The surface this nanobody covered was a mostly helical patch, mixing hydrophobic and charged side chains, on a luciferase domain-containing protein from Streptosporangiales. All structures and outcomes here came from prediction rather than measurement, so real binding may differ.

Target sequence: MAGMTAWRRTAERHGPYVARAVAEFRSWPALAVSDTRRGPKFAVHGTEILRLSGADEVQVRLTAPAIDRLAPYLRECGQVQACPDRAWVAVQVDAEPDLDLLFALTSVAIKEHVA

Starting nanobody: QVQLVESGGGVVQPGRSLRLSCAASGFIDDILVEGWYRQAPGKQRELVASINPIIGYINYADSVKGRFTISRDNSKNTMYLQMNSLKPEDTAVYYCAKLALDDGELRQYWGQGTQVTVSS

In silico complex, binder last:
């Protein structure tokens, strides 16, 4: 039950797909997880690359150069939106295919922060 | 251009099995997710099964869990969908698809589809 306090806050603030994504991210070897009073933080080499920004939204730090390079594909993804911070994109996650895209983009973000 | 080619579709009776194969005509670098989608007449294309080969995450539609198994043979560069205990509701065109970070760009590949018909 010790983990339920942190997960309870996450589950209470997030829809079912974001909650599932967070649970999966905890198992990713490349992501360092820190549990905080505001929820879990996920980092690569000390840089936070995921933000739990809404009930059905996860933001991913792809970096500005990667976003520019990937723009032709990302513009066609209705579930992906720009963020004010140009290093991040927002991913809407409210269906099964959205999880696949979120995990794919998170894999790209990891590659950008370990290279 | 690299093309995906599905095979293994056909007409079978309920309760029988089929195995679909997906082969690529060339090399695709850094596959981020690959899997199977299906589309029945008058319905939208839906996810059946997918695998993120980087992290090993496998996703199945609820309607196929326990009956279908996605797998990959890296030595043959081929992805498979084992379909057991087939039901009439599984009747659809099955597509394989891949999303890759290929040559620095995100590219999505689709096959032409293979028909699976389950009827008594």

Residues are numbered sequentially along each chain, not by an antibody scheme. At the start, the binder's CDR1 lay against target D100, A104 and K111, its CDR2 reached target E24, W28, E96, D100 and F103, and its CDR3 covered target R69, L70 and Y73. Each candidate was made from the running best, initially this design, and compared with it.

The first candidate, L101M in CDR3, came out far behind in the prediction. The leucine had only grazed target L70, V108 and K111, yet with methionine the nanobody could not be placed reliably. Such light contacts did not explain so large a loss, though a compact, branched side chain may have fitted better than a flexible one.

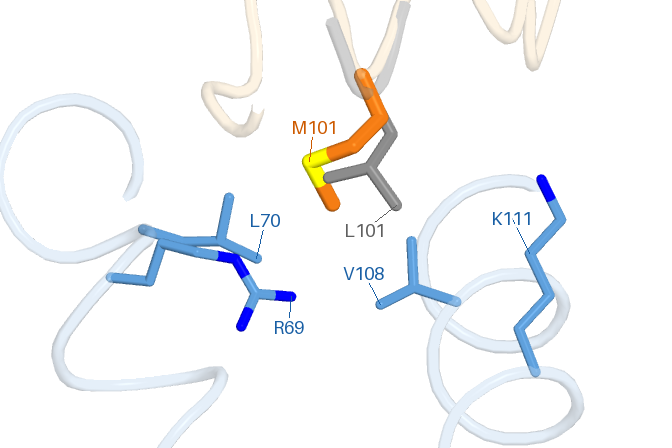
L101M beside target L70, V108 and K111, with the old side chain in gray, the new one in orange and target residues in blue. Each close-up shows one of several predicted models, with close polar atoms joined by dashes; a bond that most other predictions lack is treated as absent in the text.

Y57I, in CDR2, was predicted to destabilize the complex severely. The tyrosine had rested against target E24 and F103, and the isoleucine variant had no dependable binding geometry. A shorter, beta-branched side chain probably could not cover the surface that the ring did.

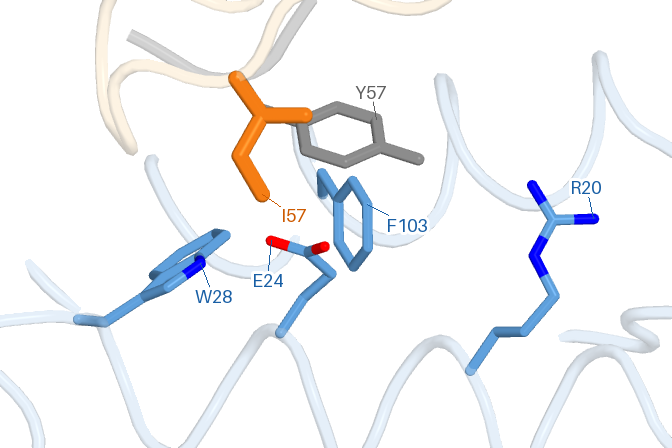
Y57I laid onto the earlier design's pose, with target R20, E24, W28 and F103.

With D30N in CDR1, predicted affinity fell. The aspartate had formed a salt bridge with target K111, and with asparagine the binder's position became uncertain. The two side chains are nearly the same size, which pointed to the negative charge as the useful feature.

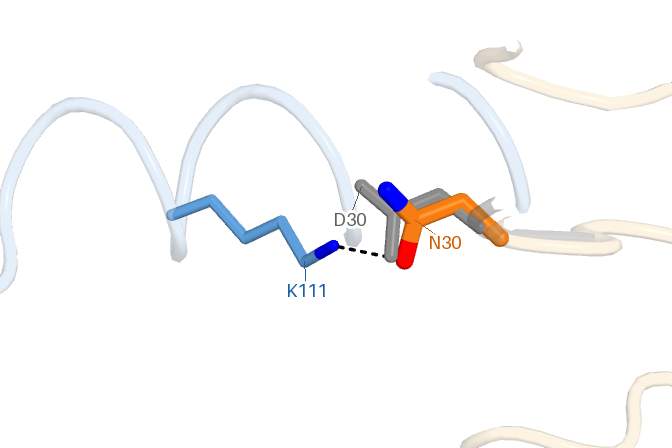
D30N next to target K111.

L101F brought a large predicted loss. In place of leucine's glancing contacts with target L70, V108 and K111, there was no trustworthy arrangement to inspect. Together with the methionine result, this suggested that being hydrophobic was not enough at this CDR3 position and that shape mattered too.

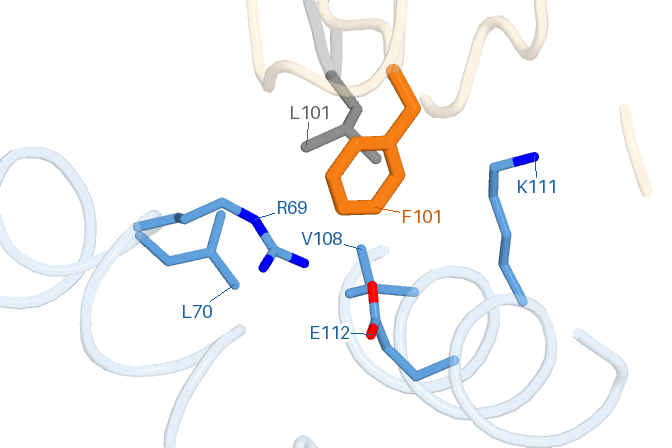
L101F among target R69, L70, V108, K111 and E112.

Further along CDR3, Q108Y was predicted to diminish binding sharply. The glutamine had both hydrogen-bonded to target Y73 and lain against it, whereas the variant could not be positioned with any certainty. A rigid ring was perhaps too bulky to do both jobs.

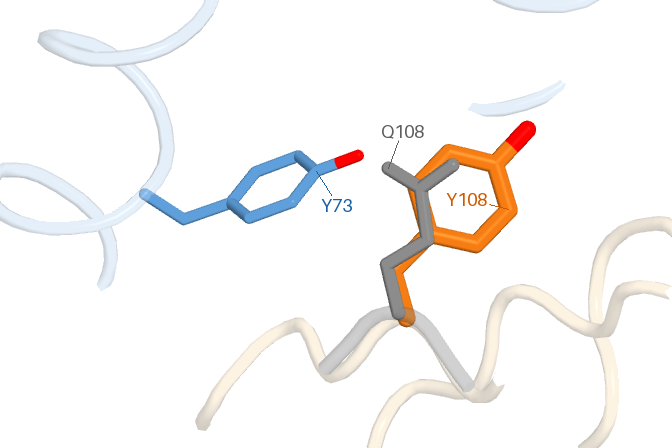
Q108Y with target Y73.

Q108E came out far ahead in the prediction and became the running best. Glutamate kept the hydrogen bond and the packing with target Y73, although a backbone hydrogen bond from binder G104 to target R69 disappeared. A carboxylate is a stronger acceptor for a tyrosine hydroxyl than an amide is, so the gain plausibly came from improving an existing contact while keeping the same shape.

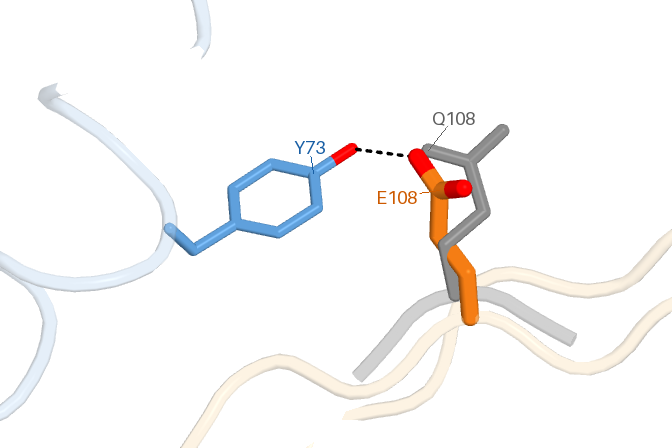
Q108E with target Y73.

Adding Y57R to that design made predicted affinity fall steeply. In the running best, the binder's tyrosine hydrogen-bonded to target R20 as well as lying against E24 and F103, but with arginine no clear binding mode emerged. Losing the ring and bringing a positive charge toward R20 may both have hurt.

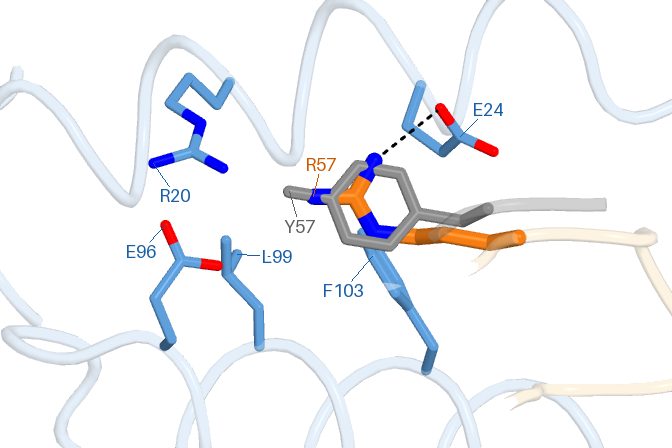
Y57R among target R20, E24, E96, L99 and F103.

E105L, in CDR3, was predicted to stabilize the complex and was kept, making Q108E+E105L the running best. The glutamate had only brushed target R69 and L70, with no salt bridge to the arginine. Leucine settled against R69, and the backbone bond from binder G104 to that residue returned. Arginine has a hydrocarbon stem as well as a charged tip, and here nonpolar packing was apparently worth more than a loosely placed opposite charge.

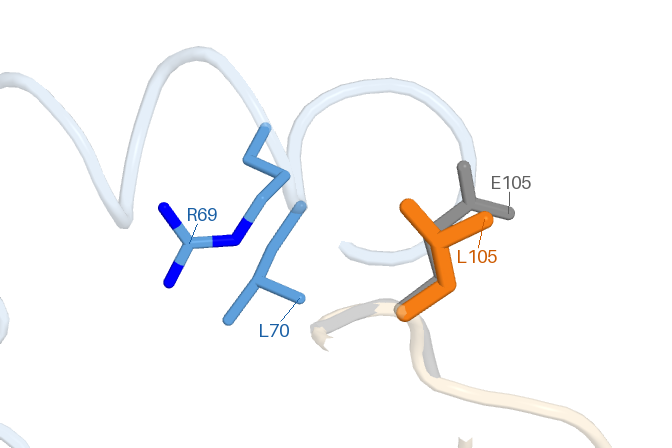
E105L beside target R69 and L70.

L99Q, also in the binder's CDR3, was predicted to diminish binding greatly. The leucine had leaned on target Y73, and with glutamine the nanobody's placement was left in doubt. A polar amide is costly to remove from water, which probably made it a poor substitute against the aromatic ring.

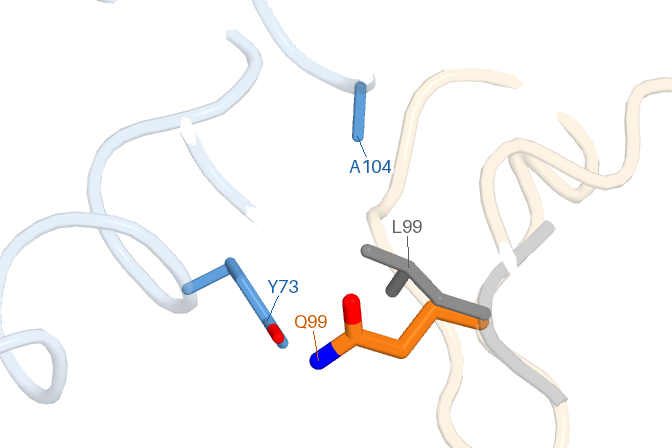
L99Q laid onto the earlier design's pose, with target Y73 and A104.

Y57R, tried on this newer running best, again gave a large predicted loss. This time the structure could be read: the tyrosine's hydrogen bond and packing were gone, and the arginine sat close to the likewise positive target R20. Hydrogen bonds from binder N59 to the target E96 backbone and from binder G104 to target R69 also vanished, consistent with repulsion unsettling the wider interface.

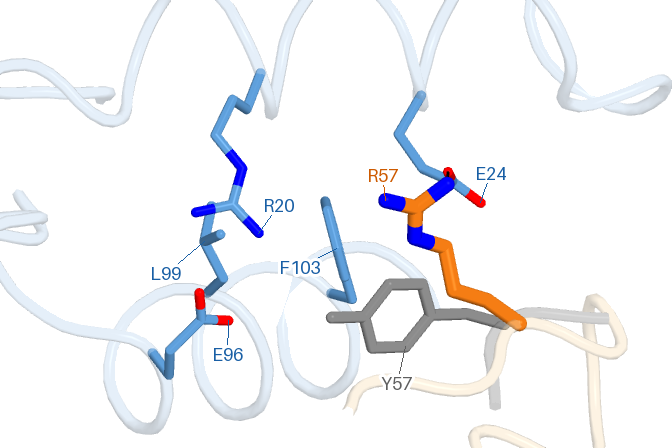
Y57R with target R20, E24, E96, L99 and F103.

E108D left predicted affinity about where it was, so the running best kept its glutamate. Aspartate made the same hydrogen bond and packing contact with target Y73. Shortening the side chain by one carbon seemed to matter little as long as the carboxylate remained.

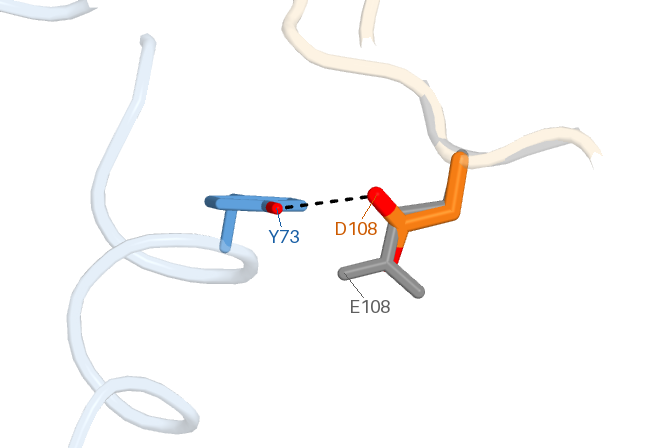
E108D next to target Y73.

The reversion E108Q came out far behind in the prediction. Where glutamate had bonded to target Y73 and rested against it, glutamine now only skimmed it. Binder I55 also lost its packing with target F103, binder L101 its packing with target V108, and binder G104 its bond to target R69. Since both acids did well here and the amide did not, negative charge looked like the deciding feature.

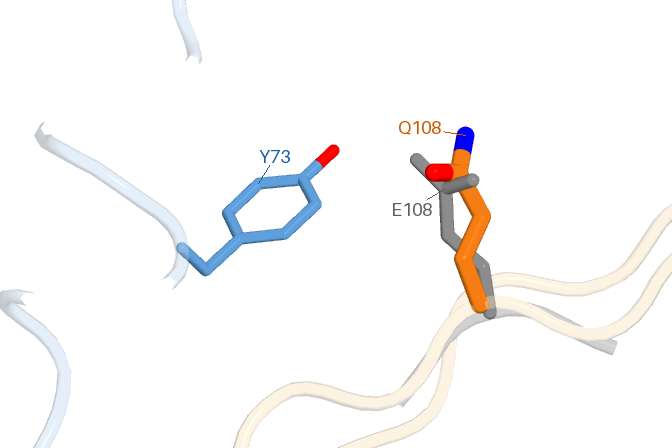
E108Q beside target Y73.

Predicted affinity fell with I54L in CDR2. Isoleucine had made only faint contact with target W28 and S107, while leucine sat more snugly against S107. The contacts did not account for the loss, a reminder that closer packing at one spot need not improve the whole complex.

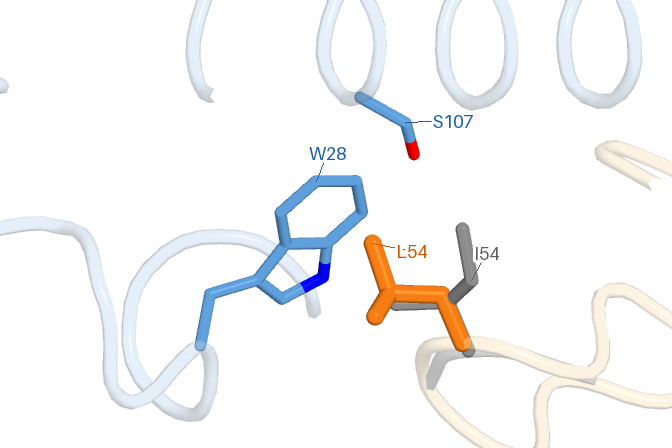
I54L with target W28 and S107.

N59R, in the same loop, was predicted to destabilize the complex strongly. Asparagine had lain against target E96 and hydrogen-bonded to its backbone and to target D100. Arginine kept the E96 contacts, formed salt bridges with both acids and reached target L99, but it also came near target R20. Elsewhere, binder L47, I55 and L105 lost their packing with target P97, F103 and R69, respectively. Repulsion and a poorer overall fit may have outweighed the new salt bridges.

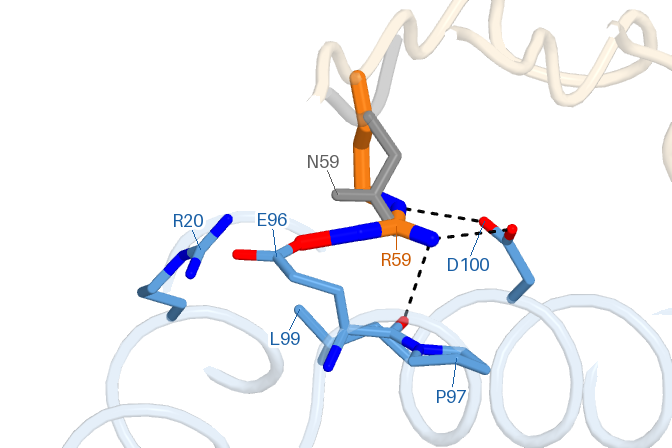
N59R among target R20, E96, P97, L99 and D100.

In CDR1, V33L gave a predicted loss. Both valine and leucine rested against target D100, so the contacts offered no clear reason. The larger side chain may simply have been harder to accommodate.

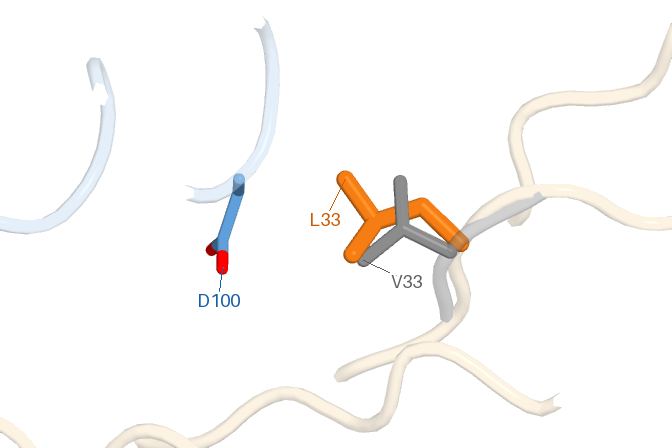
V33L next to target D100.

Y57G was predicted to diminish binding substantially. Glycine gave up the bond to target R20 and the packing with F103, and hardly reached E24. Binder I55 traded target F103 for E24, and binder N59 lost its bond to the target E96 backbone. With isoleucine, arginine and glycine all far behind, tyrosine's combination of ring and hydroxyl appeared hard to replace.

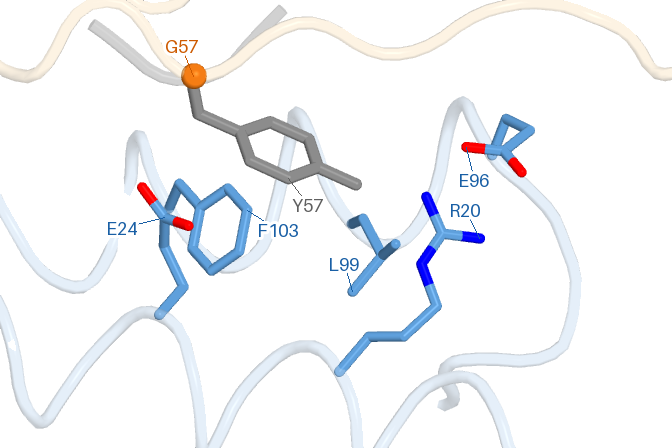
Y57G with target R20, E24, E96, L99 and F103.

I55Y, nearby in CDR2, came out behind in the prediction. Isoleucine had nestled against target W28 and F103, whereas tyrosine lay against W28 and P29. The nanobody shifted on the target, and framework residue L47 lost its packing with target P97, suggesting that the ring was too large for the original fit.

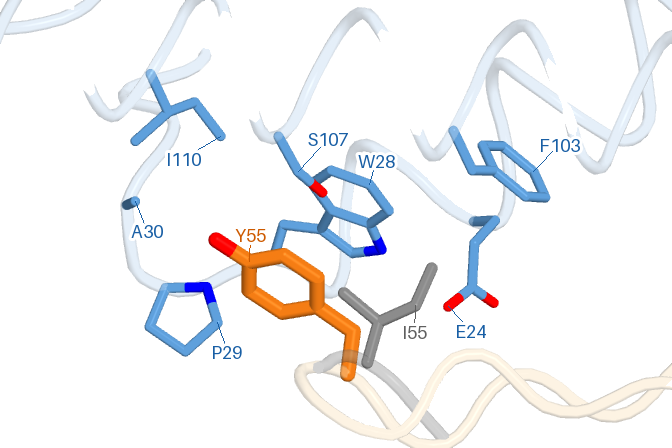
I55Y among target E24, W28, P29, F103 and S107.

With L99H in CDR3, predicted affinity fell a long way. Leucine's contact with target Y73 gave way to a complex whose geometry was unreliable. As with glutamine, a more polar side chain seemed ill suited to this spot, even one with a ring.

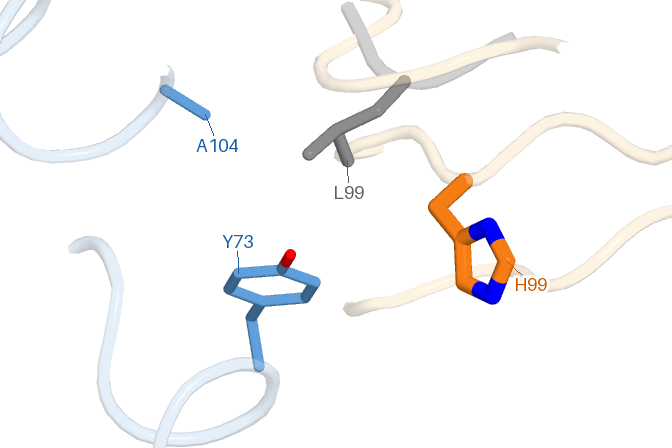
L99H beside target Y73 and A104.

The best design overall was Q108E+E105L, which came out far ahead of the start in the prediction and had a confidently modelled interface.

Final nanobody: QVQLVESGGGVVQPGRSLRLSCAASGFIDDILVEGWYRQAPGKQRELVASINPIIGYINYADSVKGRFTISRDNSKNTMYLQMNSLKPEDTAVYYCAKLALDDGLLREYWGQGTQVTVSS

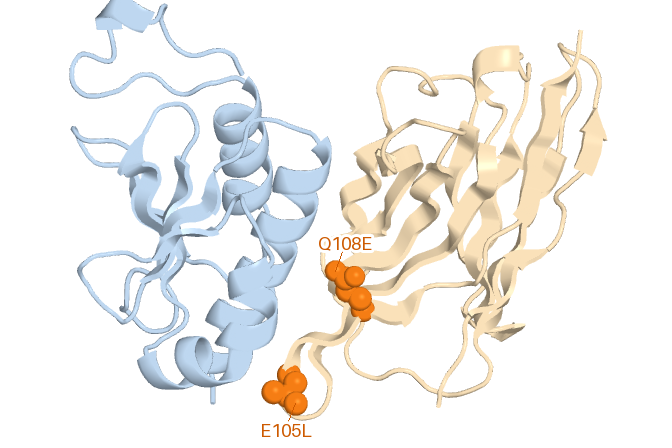
The whole final complex, with the target in pale blue, the binder in pale orange and the side chains changed by Q108E+E105L as orange spheres.

For this target, the predictions favored a CDR3 that met target Y73 with an acid at binder position 108, either glutamate or aspartate, and a nonpolar leucine at 99. They preferred leucine to glutamate at binder 105, against target R69, and to methionine or phenylalanine at binder 101, against target V108 and K111. In the other loops, they favored aspartate at binder 30 for target K111 and tyrosine at binder 57 for target R20, E24 and F103. Binder L32, L47, S50, G104 and L106 also made contacts but were never varied.

The changes to avoid, by these predictions, were arginine at binder 57 or 59 near target R20, loss of the negative charge at binder 30 or 108, and polar residues at binder 99. Extra bulk at binder V33 or I55 was disfavored too, as was reshaping I54 into leucine.